Researcher: The target is a DUF968 domain-containing protein from Pseudomonadota, possibly just one domain of it: MTRPWDYVVNVKQYKNKVASLGCLICRRPPELHHPRFVAGASQRASDWMVIPLCPEHHRTGGHGVALHAGQTTFERIYGTEADLLAQTISEVMQL

The starting minibinder is: MSEEDKVVEILEKILEKLEKAEDSPSPEEAESGESQDEILEKLIALLVRLLFGEDPEAEKELEKLLKKINPRVRRRFKKFIKKIIELFR

The two are predicted to dock like this:
Amino acid sequence: MTRPWDYVVNVKQYKNKVASLGCLICRRPPELHHPRFVAGASQRASDWMVIPLCPEHHRTGGHGVALHAGQTTFERIYGTEADLLAQTISEVMQL
Amino acid sequence: MSEEDKVVEILEKILEKLEKAEDSPSPEEAESGESQDEILEKLIALLVRLLFGEDPEAEKELEKLLKKINPRVRRRFKKFIKKIIELFR
Repeated sequence: MTRPWDYVVNVKQYKNKVASLGCLICRRPPELHHPRFVAGASQRASDWMVIPLCPEHHRTGGHGVALHAGQTTFERIYGTEADLLAQTISEVMQL
Repeated sequence: MSEEDKVVEILEKILEKLEKAEDSPSPEEAESGESQDEILEKLIALLVRLLFGEDPEAEKELEKLLKKINPRVRRRFKKFIKKIIELFR
């Protein structure tokens, strides 16, 4: 059975839908963050694994605001990368 | 059937596969040098490809990876899928 037209057919289209969600925290225009799940030691996020975060919550904010400024603190406040990725997938399903 | 019902059906079929399989990692769990966390990352990427992409081999790849996971990763992957379904509602 073919998927309906509204479903994504390639990763570029999927990333566009993810970006359309806005930052999961503030809904401002986002960047696409590739999570480093569990240990964060391996660099291997597929382009299918992206989380929309605005520049402030992704990179430029300070400790406790930006993920890159302190992932443990960020995750304590806003949710783990796994939770945010699950939220991303769920919201794309609703588009 | 709605788009939403089809996606949930896919997720539920994957949960069913996870519950049916005996979950001892194969003796070659170190064969490829992959850690269990790396396999989890591959499973999640593959899940997204199954849900939203056109990848006719994705289901076969999923089944192959499911044979390699230990009980901890299996529980984490099941929890992740259940979280998606919960949030979708």

Where do they meet?

Modeller: The binder's helix 2 lies against target Y14, F37, V38, W48 and M49, while helix 4 follows the target helix running from A82 to Q94. Both reach target I89 and M93, making a largely hydrophobic interface. All structures and outcomes here are computed predictions, not measurements.

Researcher: Should E54N/L87E be avoided?

Modeller: Yes, predicted binding drops sharply. Binder loop residue 54 gives up target V9 and only grazes V8. In helix 4, binder L87 rests on target A86 and Q87, whereas glutamate touches S90 instead. Replacing nonpolar packing with a charge may be costly, but the two swaps can't be separated.

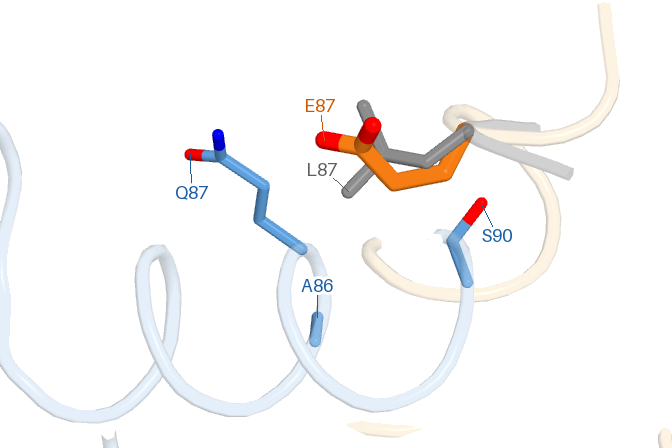
L87E near target A86, Q87 and S90, with the old side chain gray, the new one orange and target residues blue. In every panel, a dashed line is a polar contact in that particular model; some don't hold up in repeat predictions, and the text doesn't count them.

Researcher: Would ordering L50P give me a better binder than I have now?

Modeller: No, a worse one is predicted. Binder L50 only brushes target R3, and proline makes no lasting contact. The likelier problem is helix 2 itself, since proline lacks the backbone NH that helical hydrogen bonding needs.

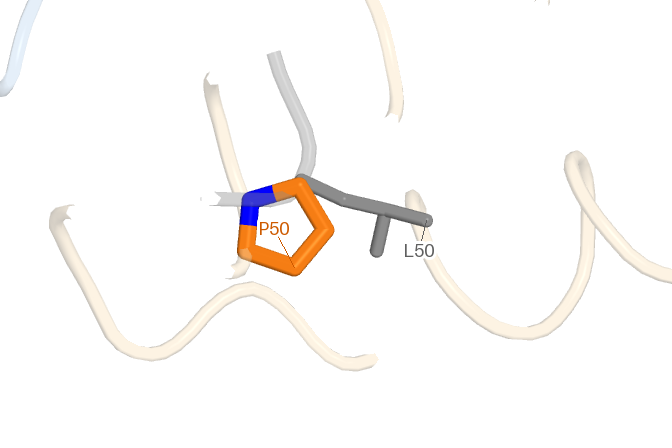
L50P, with no target residue close enough to draw.

Researcher: How does the F80K variant stack up against the running best?

Modeller: Far behind on predicted binding. Binder F80, in helix 4, covers target A82, L85, A86 and I89. With lysine there is no reliable placement of the binder, probably because a flexible, charged chain is a poor cover for that hydrophobic patch.

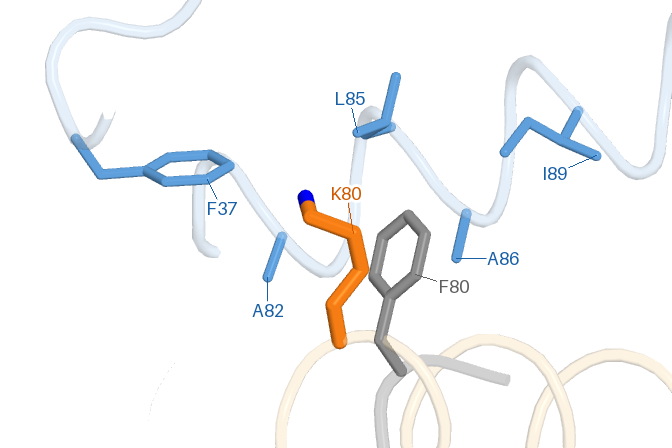
F80K with target F37, A82, L85, A86 and I89.

Researcher: With A45L/V48A, would you call the result a stronger or weaker binder?

Modeller: Much weaker, as modelled. In helix 2, the new leucine packs against target W48. But binder V48 fits among target Y14, W48 and I89, and alanine keeps only a glancing touch on the tryptophan. A gap at 48 or crowding at 45 could each contribute.

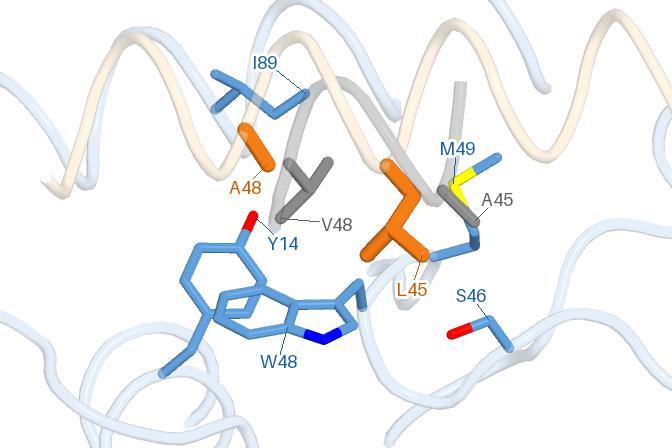
A45L/V48A with target Y14, S46, W48, M49 and I89.

Researcher: Should I steer clear of A45F/F52A?

Modeller: Yes, expected binding falls steeply, and the complex becomes uncertain. Binder F52, in helix 2, spans target Y14, I89, V92 and M93, which alanine is too short to do. Binder A45 already skims target S46, W48 and M49, so a ring there may not fit. Neither swap can be blamed alone.

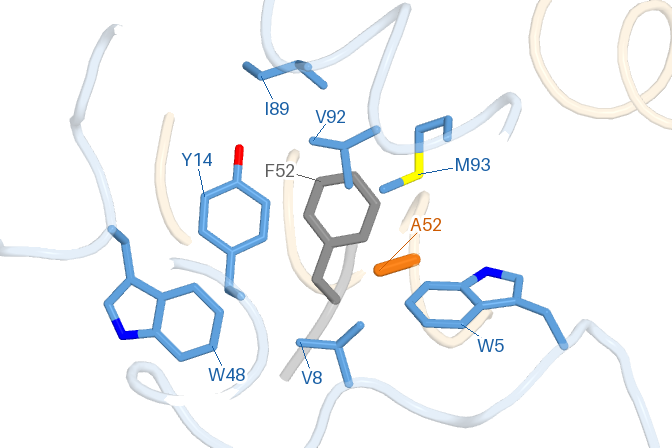
F52A with target residues including Y14, W48, I89, V92 and M93.

Researcher: Would ordering G53L get me a better binder?

Modeller: Yes, a better one is predicted, and it becomes the running best. Binder G53, at the end of helix 2, hardly reaches target R3 and V8. Leucine packs against target N10 and W48, plausibly filling space that glycine leaves empty. It also suits a helix better.

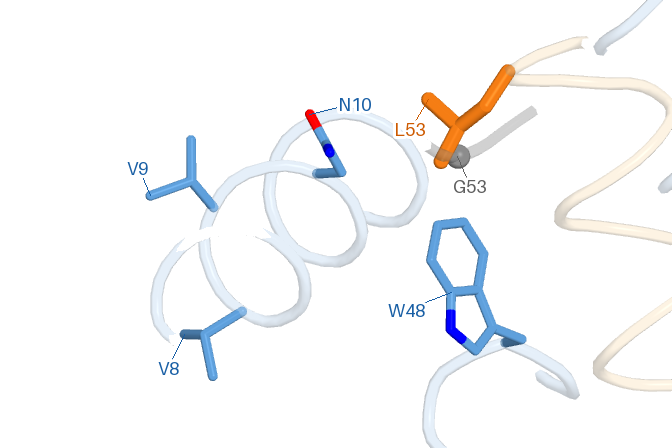
G53L with target V8, V9, N10 and W48.

Researcher: How does E4K/E54G compare with the running best?

Modeller: Roughly level in the predictions, so neither swap is kept. In helix 1, binder residue 4 loses its contact with target Q94. Binder E54 has no consistent partner in this design, and glycine just grazes target W5. Neither glutamate appears essential.

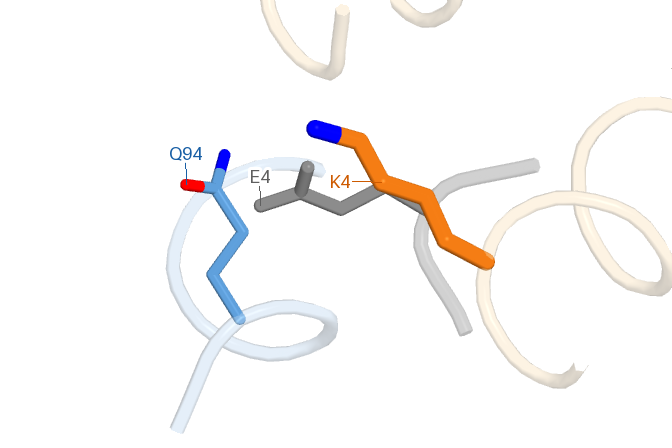
E4K with target Q94.

Researcher: Would I84V make a stronger or weaker binder?

Modeller: Much weaker, by prediction. Binder I84, in helix 4, contacts target A86 and I89, and its backbone hydrogen-bonds to S90. Valine, one carbon smaller, touches target A86 and M93 but loses I89 and that bond. The helix may seat differently in this design, though that is only an inference.

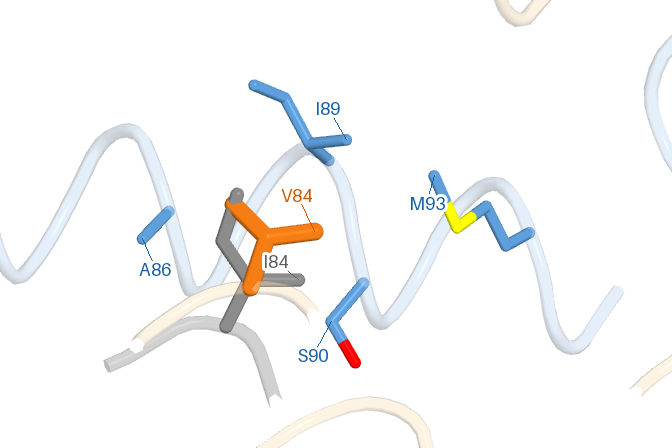
I84V with target A86, I89, S90 and M93.

Researcher: Should F88V be avoided?

Modeller: Not necessarily; it is predicted to be neutral, and the running best stands. Binder F88, near the end of helix 4, lies on target S90, M93 and Q94. Valine keeps only S90, while binder I84 picks up target M93, which may compensate.

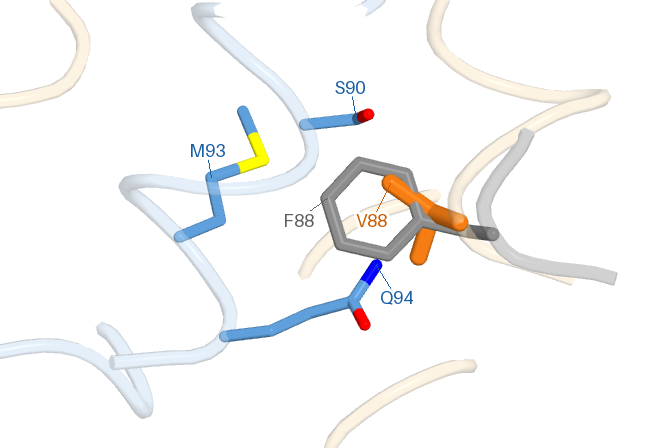
F88V with target S90, M93 and Q94.

Researcher: Would ordering E41A/A45K improve on what I have?

Modeller: No, the prediction is a far worse binder, with no dependable pose. Binder E41, in helix 2, contacts target V38, A45 and M49 and hydrogen-bonds to the backbone of target S46. Alanine cannot supply that side-chain bond. The other swap puts a long, charged chain where binder A45 meets target W48. Either could be responsible.

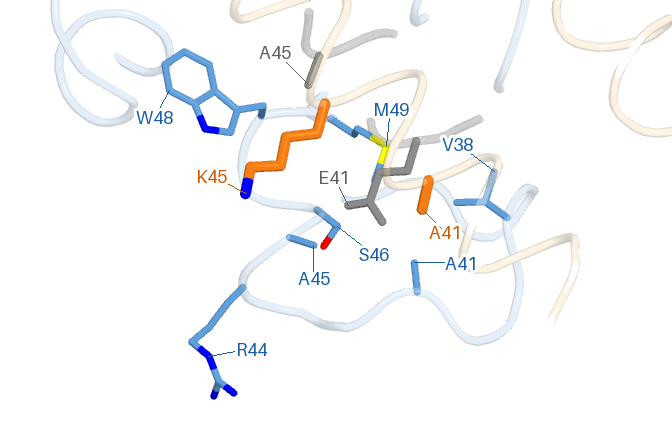
E41A/A45K with target residues including V38, A45, S46, W48 and M49.

Researcher: Where does R76K stand against the running best?

Modeller: Behind it on computed binding. Binder R76, in helix 4, hydrogen-bonds to the backbone of target F37, while lysine finds no stable contact. The charge is unchanged, so arginine's reach and hydrogen-bonding geometry probably matter.

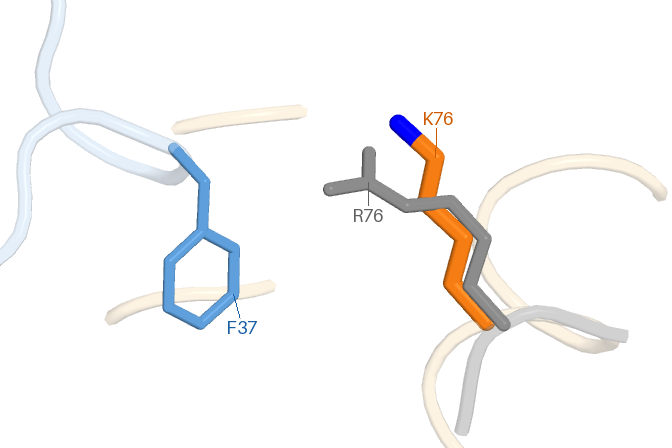
R76K with target F37.

Researcher: Is the result stronger or weaker with R49I/I84V?

Modeller: Stronger, as modelled, and both swaps join the running best. In helix 2, isoleucine meets the same target rings as binder R49, Y7 and W48, with a wholly nonpolar side chain. Binder L53 shifts from target W48 to Y7, and binder D55 gains a hydrogen bond to that tyrosine. Binder V84 again loses target I89 and the S90 bond, so those losses aren't always decisive. Since I84V alone fares badly, R49I probably drives the gain, but it has no solo variant.

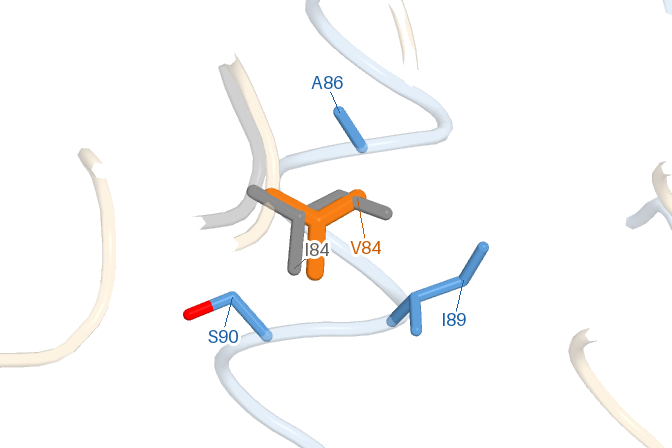
I84V, from R49I/I84V, with target A86, I89 and S90.

Researcher: Should I avoid L18I/F88V?

Modeller: No, it boosts predicted binding, and both swaps are carried forward. Binder residue 18, in helix 1, has no regular target contact either way. Residue 88 trades packing on target M93 and Q94 for packing on S90 and a backbone hydrogen bond to Q94. That bond may help, but F88V alone is neutral in the earlier design, so the credit remains unclear.

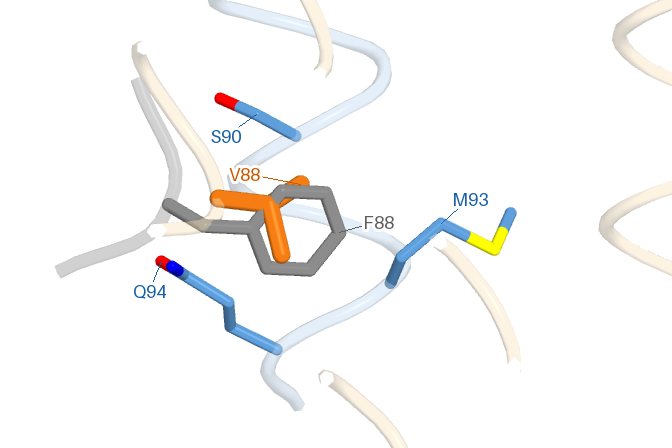
F88V, from L18I/F88V, with target S90, M93 and Q94.

Researcher: Would ordering E57Q give me a better binder?

Modeller: No, an equivalent one is expected, so it isn't kept. Binder E57, in helix 3, makes no persistent contact, and glutamine merely brushes target T2 and Y7. The charge here seems to matter little.

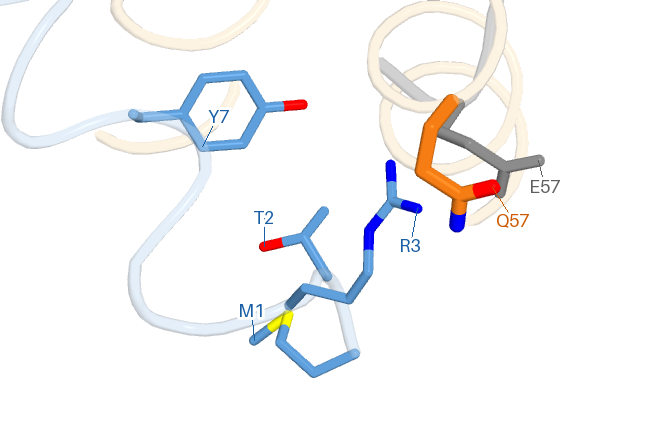
E57Q with target M1, T2, R3 and Y7.

Researcher: How does E61N stack up against the running best?

Modeller: About level on predicted binding, and the running best stays. Also in helix 3, binder E61 grazes target M1, while asparagine packs on W5. Binder F52 and D55 add packing on target V92 and Y7 respectively, yet the extra contacts bring no clear benefit.

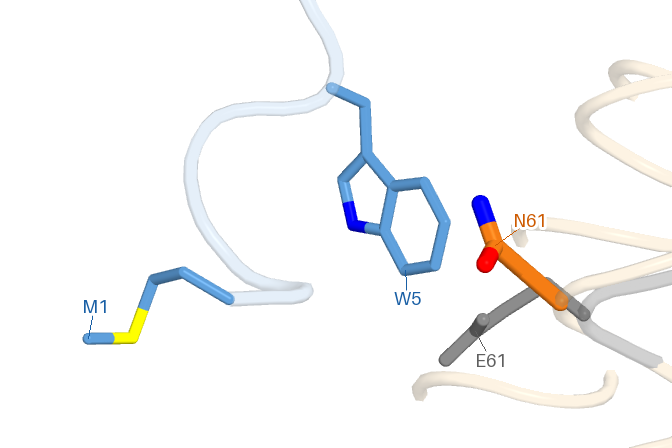
E61N with target M1 and W5.

Researcher: Would you call A58Y/F80R stronger or weaker?

Modeller: Far weaker in the prediction, with no trustworthy pose. Binder A58, in helix 3, only skims target Y7, and tyrosine adds considerable bulk there. Arginine replaces the binder ring covering target A82, L85, A86 and I89. That echoes F80K and suggests the patch dislikes charge, though A58Y may contribute.

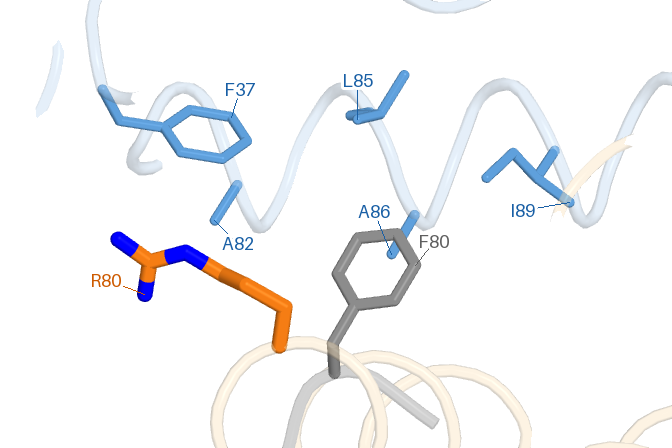
F80R with target F37, A82, L85, A86 and I89.

Researcher: Which design is best overall?

Modeller: The one carrying L18I/R49I/G53L/I84V/F88V, predicted to bind far better than the start, with a confidently modelled interface: MSEEDKVVEILEKILEKIEKAEDSPSPEEAESGESQDEILEKLIALLVILLFLEDPEAEKELEKLLKKINPRVRRRFKKFIKKVIELVR

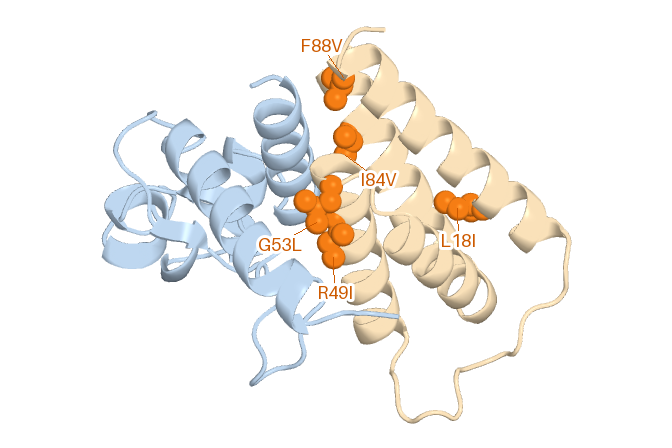
The whole final complex, target pale blue and binder pale orange, with side chains that differ from the start as orange spheres.

Researcher: So what does this target want from a binder?

Modeller: The predictions favor hydrophobic packing from helices 2 and 4. Keep binder F80 over target A82, L85, A86 and I89. Binder V48 and F52 near target Y14 and W48, and L87 on target A86, also look worth keeping, though that evidence comes from paired swaps. Leucine at binder 53 and probably isoleucine at 49 suit the surface around target Y7, N10 and W48.

Polar anchors are favored too: binder R76 to the target F37 backbone, probably E41 to the S46 backbone, and possibly D55 to Y7. Valine at binder 84 and 88 helps, if at all, only in combination, while 4, 54, 57 and 61 tolerate the swaps seen in neutral variants.

The predictions argue against charge at binder 80, proline within helix 2 and I84V on its own. Larger side chains at binder 45 look risky as well, although each appears alongside another swap.